The target is an O-methyltransferase from Neisseriales, or possibly one domain of it. The binding site spans strands, helices and loops, mixing acidic side chains with accessible backbone and a hydrophobic patch.

Target sequence: MLTRELLARLQSLWQEGYQLDHATTLRHEKRLNITPDTGQLLYQLVRHQRGGDILEIGTSNGYSTLWMALALRDLPGRIVTLDVSPEKQVLAQQNLQAFAVQDRVQLECRDAEASGWPKPRTTART

The starting binder is a nanobody, numbered sequentially along its chain: QVQLVESGGGSVQPGESLRLSCQASGRTISDFSMAWYRQAPGKQRELVARIARNGGTGYGDSAWGRFTISRDNTRNTVYLQMTSLNVEDTAVYYCNGFDPGRGRSWSSEMYWGRGTQVTVSS

Predicted structure:
């Protein structure tokens, strides 16, 4: 189970993205994060399937990636997350490092069709 | 073949310190994220501490401020320095290693040690 502290930190990250999305009209600046309820669902799915490798399409600032990476803590598997925006992947790296889960996640700055990753057990479009 | 072997466990009194060691063999831990977990009887396994490949650390709530994880890649060893031990710290302590893999293949691997018993009692 996630600690109260980690949940509060995840909520703060979501709120930051929500405020940014309402302050800009430019789509490429938006975080377009999933909701906290969807994040909790992803967490439980990864726990229920007992880990496993995950291909995520759409990294943004790493919010959904964090939910899944935290679910992998003592379970096998890693996440490869794809985004075309190098700026957003810098943000994602910083957030993953702040939560100390960066070694569970490989950031790839490329189009999903050009990625060349074989199909894993789990694919998430976020 | 990677193996992780814990040592340094034992019986101590409340307030005392212990240092656990986890010796890896088969591969260097320089490519691994390492961690310590513990499990007390009848409880779920919980994170104690983790240390990333780049040396960044994280601690579980029960360990924060009292325990220190460190790694020595040249000796292929991970340590857990435990201070101010109390009865609630009684558990089997497990070393954990995670290799994220390389290239465009799903080759990540996770390894567990057999554990070392820590008992804190008066």
């Amino acid at each position: 189970m996630l600690t109260r502290e980690l949940l509060a930190r995840l909520q703060s990250l979501w709120q930051e993205g929500y405020q940014l999305d309402h302050a800009t009209t430019l789509r490429h600046e938006k975080r377009l994060n999933i909701t906290p309820d969807t994040g909790q669902l992803l967490y439980q799915l990864v726990r229920h399937q007992r880990g496993g490798d995950i291909l995520e399409i759409g990294t943004s600032n790493g919010y959904s990636t964090l939910w899944m990476a935290l679910a992998l803590r003592d379970l096998p598997g890693r996440i490869v997350t794809l985004d075309v925006s190098p700026e957003k992947q810098v943000l994602a790296q910083q957030n993953l490092q702040a939560f100390a889960v960066q070694d569970r996640v490989q950031l790839e700055c490329r189009d999903a069709e050009a990625s060349g990753w074989p199909k894993p057990r789990t694919t998430a479009r976020t | 073949q990677v193996q992780l072997v814990e040592s340094g466990g034992g019986s101590v009194q409340p307030g005392e310190s212990l240092r656990l060691s986890c010796q890896a063999s088969g591969r260097t831990i320089s490519d691994f994220s390492m961690a310590w977990y513990r499990q007390a009887p009848g409880k779920q396994r919980e994170l104690v501490a983790r240390i990333a490949r780049n040396g960044g650390t994280g601690y579980g709530d029960s360990a924060w401020g009292r325990f220190t994880i460190s790694r020595d890649n040249t000796r292929n060893t991970v340590y857990l320095q435990m201070t101010s031990l109390n009865v609630e710290d009684t558990a089997v302590y497990y070393c954990n290693g995670f290799d994220p893999g390389r290239g465009r293949s799903w080759s990540s691997e996770m390894y567990w040690g057999r554990g070392t018993q820590v008992t804190v009692s008066s």

Its CDR3 loop runs along target R78 and sets binder W106 against the hydrophobic patch. CDR1 and CDR2 meet target D103, while the framework surrounds target D74. All structures here are computer models, and the effects on binding are predicted from them rather than measured.

## Candidate 1: P100V

The predicted effect of P100V, in CDR3, is that binding gets much weaker. The proline's backbone hydrogen-bonds to target R78, but with valine the nanobody has no reliable placement. Proline restricts backbone motion, so it may hold the loop in shape. The starting design remains the current lead.

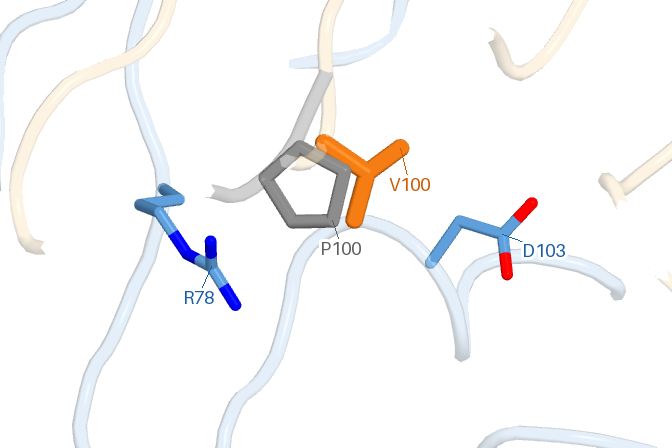
P100V near target R78 and D103, with the old side chain in gray, the new one in orange and target residues in blue. In every panel, a dashed line is a polar contact in that particular model; the text counts only contacts that most of the models share.

## Candidate 2: F98Y and G103R

Here's my read on these CDR3 mutations: probably a gain in predicted affinity. Binder Y98 still rests against target G77 and R104, and adds a hydrogen bond to the G77 backbone. Where glycine only grazed the surface, binder R103 makes a backbone hydrogen bond to target Q106 and a salt bridge with target E108, taking that partner from binder R104. Binder R102 also gains a backbone bond to target R78. The added polar contacts plausibly help, and both mutations carry forward.

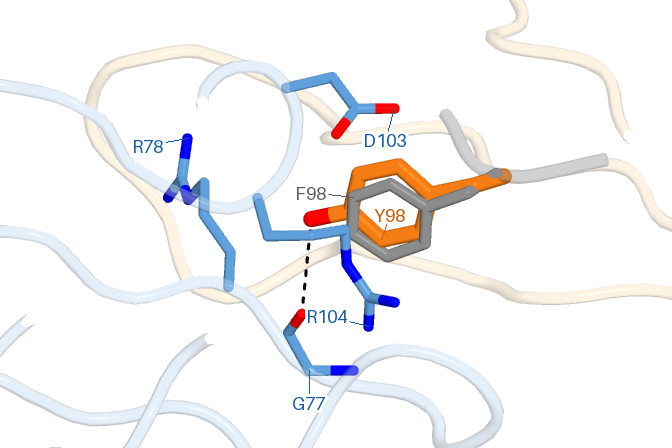
F98Y beside target G77, R78, D103 and R104.

## Candidate 3: R50I, R103Y, S108Y and M110D

Together, these mutations sharply decrease the binder's predicted affinity. In the current lead, R50 in CDR2 bonds to the backbone of target A100. In CDR3, R103 pairs with target E108, S108 bonds to target D53, and M110 lies against target D74, L75 and P76. No convincing complex forms after the changes. Placing aspartate beside target D74 could cause repulsion, but any of the four may contribute.

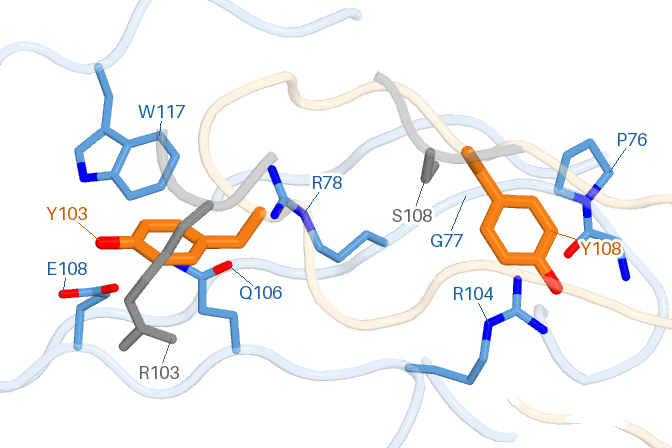
R103Y and S108Y laid onto the current lead's pose, near target P76, R78, Q106 and E108.

## Candidate 4: S33A, Y98K, R104K and S105A

Relative to the current lead, this set is predicted to be very detrimental to binding. The model cannot place the variant with confidence. Alanine removes a hydroxyl from binder S33, which hydrogen-bonds to target D103. Lysine replaces the ring of binder Y98 with a positive charge near target R104. Either could hurt, though neither is separated from the other two CDR3 mutations.

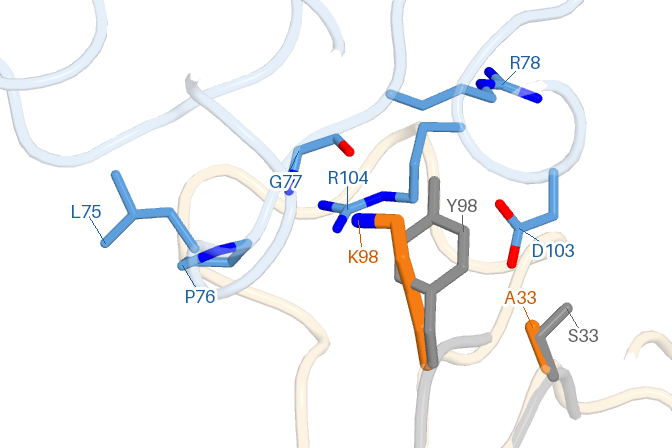
Y98K and S33A overlaid on the current lead's pose, with target G77, D103 and R104.

## Candidate 5: R103Q

Expected effect on affinity of R103Q: beneficial. Glutamine keeps a hydrogen bond to target Q106 but gives up the salt bridge with target E108. Binder R104 recovers that bridge and settles against target G116, while binder G101 gains a backbone bond to target R78. The neighboring arginines may have been competing for one acidic partner in this version of the loop. R103Q joins the current lead.

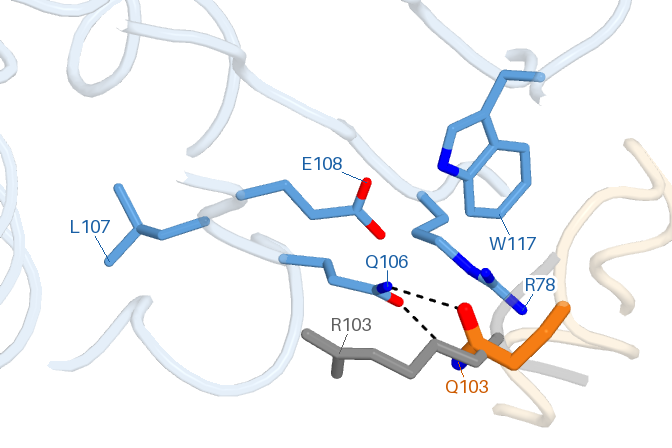
R103Q among target R78, Q106, E108 and W117.

## Candidate 6: R104M and S107P

Against the current lead, this CDR3 pair is expected to lose on binding, and by a lot. Binder R104 pairs with target E108 and bonds to the backbone of target S115, while binder S107 makes a backbone bond to target D53. Methionine has no charge, and proline has no backbone NH to donate. Either loss might explain why the variant finds no dependable fit.

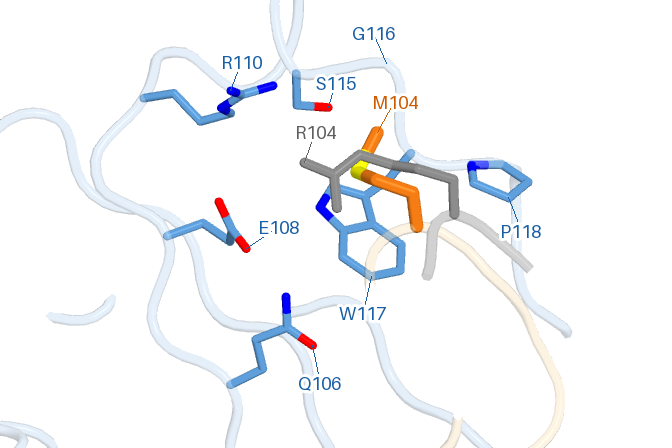
R104M near target E108, R110, S115 and W117.

## Candidate 7: R50K, A52L, R102D and Q103R

The predicted effect of these four mutations is that binding gets stronger. In CDR2, K50 keeps the salt bridge with target D103 and also bonds to the backbone of target A100. The larger L52 reaches target Q102 and D103, where alanine had no lasting contact.

In CDR3, D102 keeps the backbone bond to target R78 despite its reversed charge. Binder R103 again takes target E108 from binder R104. That undoes the previous favorable mutation, so the other changes may supply the gain, though none is tested alone. All four carry forward.

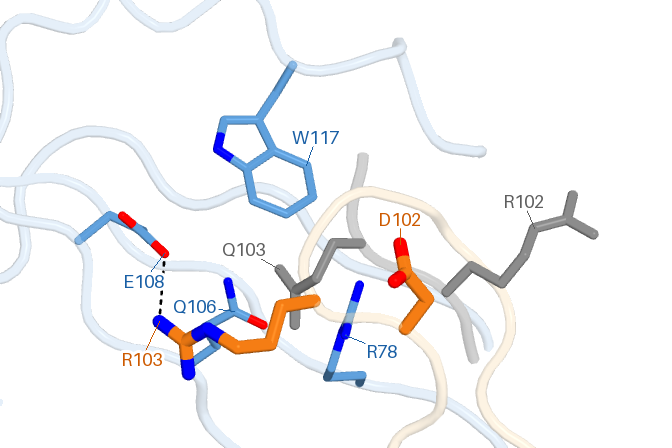
Q103R and R102D beside target R78, Q106, E108 and W117.

## Candidate 8: S108R

My read on S108R: probably a large loss in predicted affinity. This small CDR3 serine hydrogen-bonds to target D53. Arginine might seem a natural partner for an aspartate, yet no credible bound arrangement emerges. It may be too long for the space, or be repelled by nearby target R78.

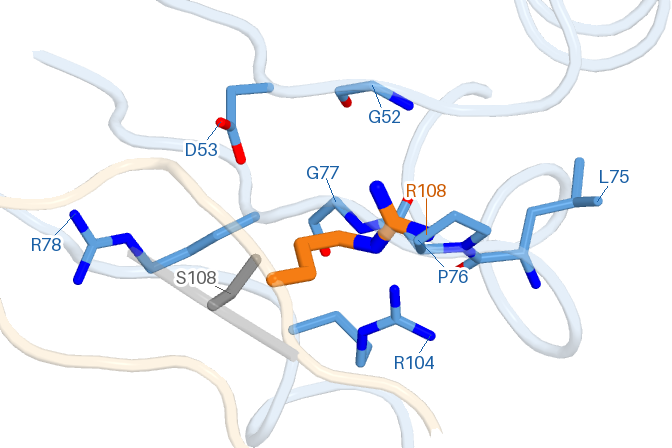
S108R placed on the current lead's pose, near target D53, P76 and R78.

## Candidate 9: Y98F

Within the binder, Y98F leaves predicted affinity about the same. Removing the hydroxyl costs the hydrogen bond to the backbone of target G77, but the ring sits against target G77 and R104, and binder W106 picks up contact with target I54. The ring therefore seems to matter more than the hydroxyl. The current lead keeps Y98.

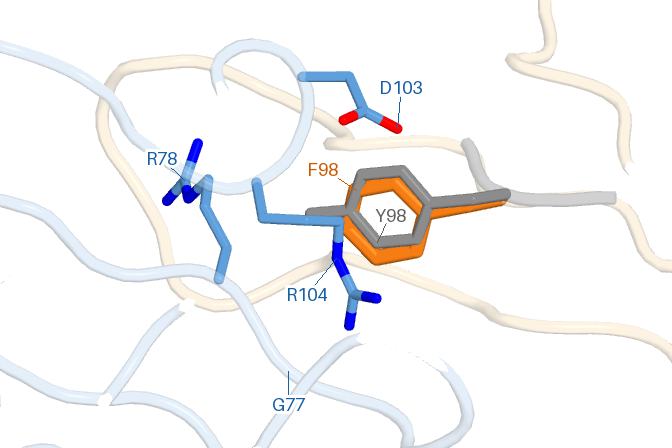
Y98F with target G77, R78, D103 and R104.

## Candidate 10: K50H

K50H is expected to be strongly detrimental to binding compared with the current lead. Histidine still touches target A100, but loses lysine's hydrogen bond there and its salt bridge with target D103. The nanobody shifts, and binder P100 and R103 lose their backbone bonds to target R78 and Q106. Shorter and mostly neutral, histidine probably cannot anchor CDR2 as lysine or arginine can.

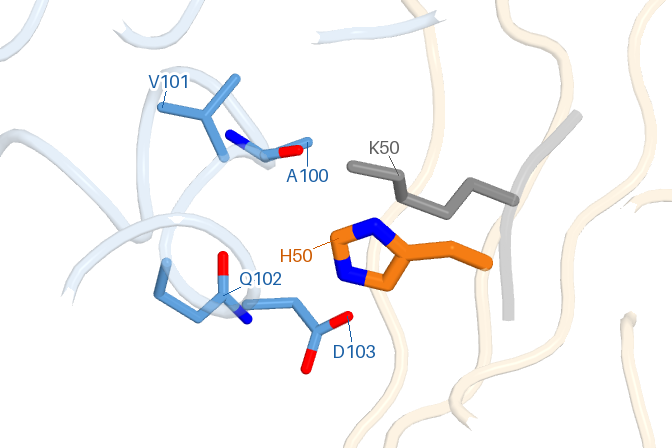
K50H facing target A100, V101, Q102 and D103.

## Candidate 11: G101K and R103I

Predicted effect on affinity of this pair: severely detrimental. Binder G101 only brushes target R78, but its flexibility may help CDR3 turn, and lysine would bring a like charge near that arginine. Isoleucine cannot reproduce the polar side-chain contacts that arginine or glutamine offers target E108 or Q106. With the variant's placement uncertain, both explanations are tentative.

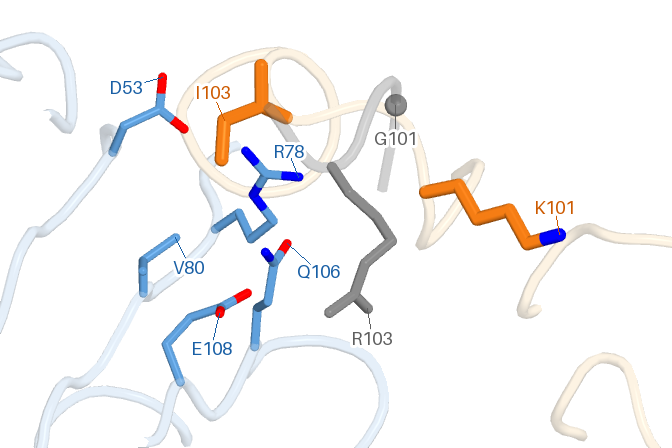
R103I and G101K superimposed on the current lead's pose, near target R78, Q106 and E108.

## Candidate 12: K50V and S108T

Against the current lead, these mutations are predicted to lose heavily on binding. The model settles on no clear complex. Valine cannot supply lysine's salt bridge with target D103, which fits the result for histidine. Threonine retains a hydroxyl for target D53, though its extra methyl group could carry a separate cost.

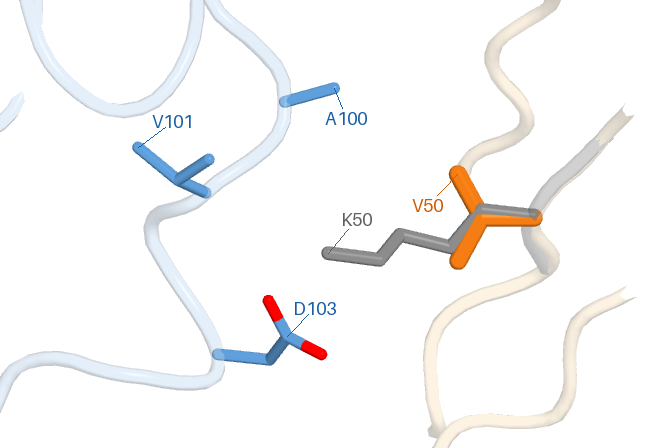
K50V laid onto the current lead's pose, beside target A100, V101 and D103.

## Candidate 13: L52I, Y98E, G101Y and S108T

With this combination, binding is predicted to get much weaker. Isoleucine reshapes the side chain lying against target Q102 and D103, and glutamate removes the ring beside target R104. Tyrosine and threonine add bulk near target R78 and D53, respectively. The resulting geometry is too uncertain to show which matters most.

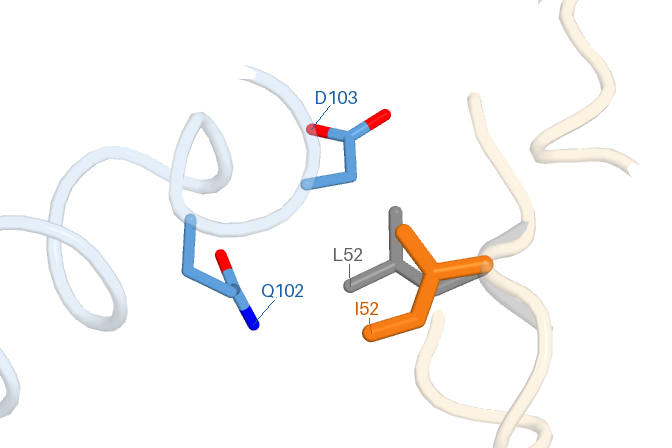
L52I overlaid on the current lead's pose, next to target Q102 and D103.

## Candidate 14: L52S, R103L, R104Y and S105I

Here's my read on these four: probably a steep drop in computed affinity. Serine is unlikely to match leucine's packing against target Q102 and D103. Replacing both CDR3 arginines may ease repulsion from target R110, but it removes both residues that have paired with target E108. The variant has no trustworthy bound model to confirm either cost.

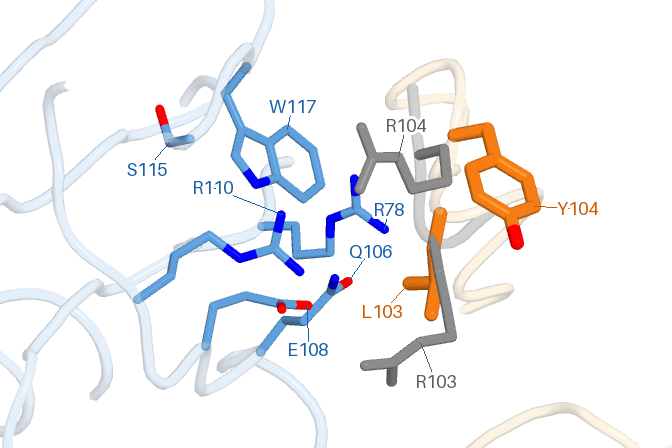
R103L and R104Y placed on the current lead's pose, near target Q106, E108, R110 and W117.

## Candidate 15: K50R and D102P

These two mutations greatly decrease the binder's predicted affinity. Yet binder R50 keeps lysine's bonds to target A100 and D103, and binder P102 keeps the backbone bond to target R78. Binder R103 even adds its own backbone bond to that residue. The contacts do not explain this loss.

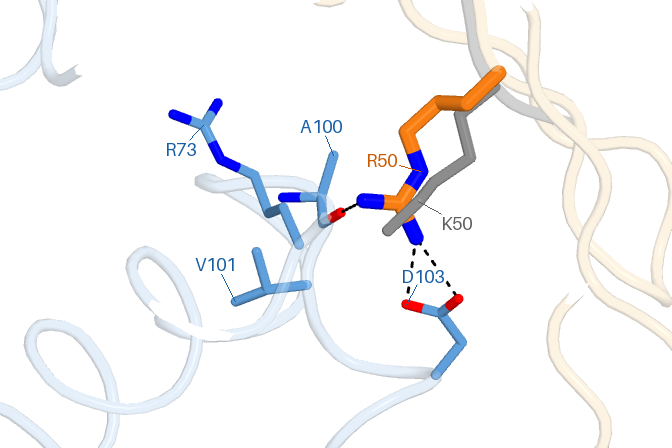
K50R among target R73, A100, V101 and D103.

## Candidate 16: S33H and K50R

Relative to the current lead, this pair is predicted to be highly detrimental to binding. Binder S33 and K50 both contact target D103, and enlarging them together leaves the docking unresolved. Crowding is plausible. Arginine served at position 50 in earlier leads, so any penalty from it probably depends on neighbors such as binder L52.

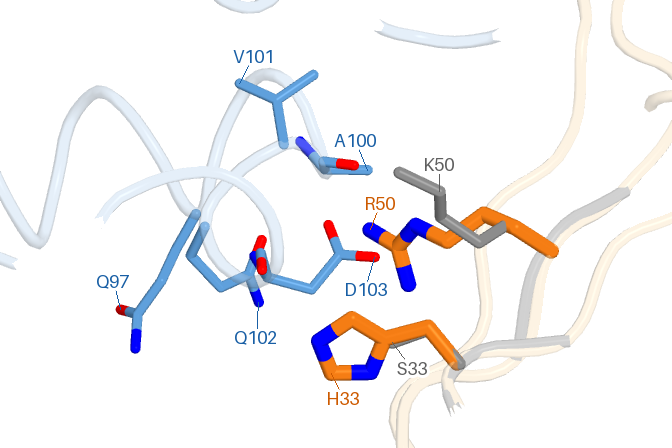
K50R and S33H superimposed on the current lead's pose, near target A100, Q102 and D103.

## What the predictions favor

The best design is candidate 7, which differs from the start by R50K, A52L, F98Y, R102D and G103R. It is predicted to bind far better than the starting nanobody, with moderate confidence in the modelled interface.

Final sequence: QVQLVESGGGSVQPGESLRLSCQASGRTISDFSMAWYRQAPGKQRELVAKILRNGGTGYGDSAWGRFTISRDNTRNTVYLQMTSLNVEDTAVYYCNGYDPGDRRSWSSEMYWGRGTQVTVSS

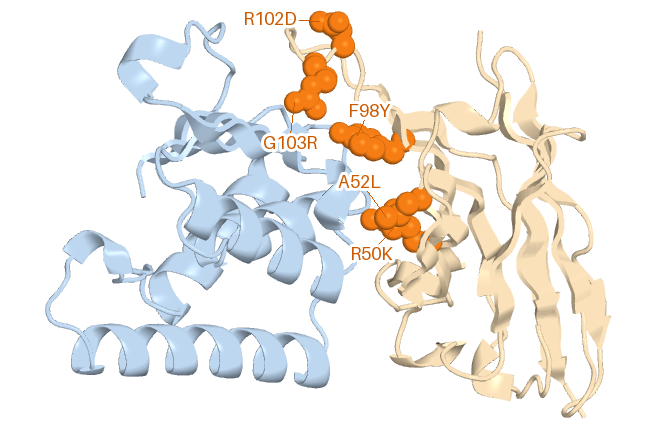
The final complex, with the target in pale blue, the binder in pale orange and the side chains that differ from the start as orange spheres.

Around target D103, the predictions favor a small polar residue at binder position 33, a long positive side chain at 50 and leucine at 52. In CDR3, they favor an aromatic ring at 98, proline at 100 and a small hydrogen-bonding residue at 108. The loop's backbone holds target R78, while a polar residue at 103 meets target Q106 and an arginine at 103 or 104 pairs with target E108.

Binder W106 covers the hydrophobic patch, and binder Y37, R45, M110 and W112 surround target D74. None of these is mutated on its own, so their importance is inferred from their contacts.

The clearest things to avoid are valine at binder position 100, histidine at 50 and arginine at 108, each of which is enough to cause a large predicted loss. Combinations that trade the charged contacts at 50, 103 or 104 for hydrophobic side chains also fare badly, so the predictions favor keeping a positive partner for both target D103 and target E108.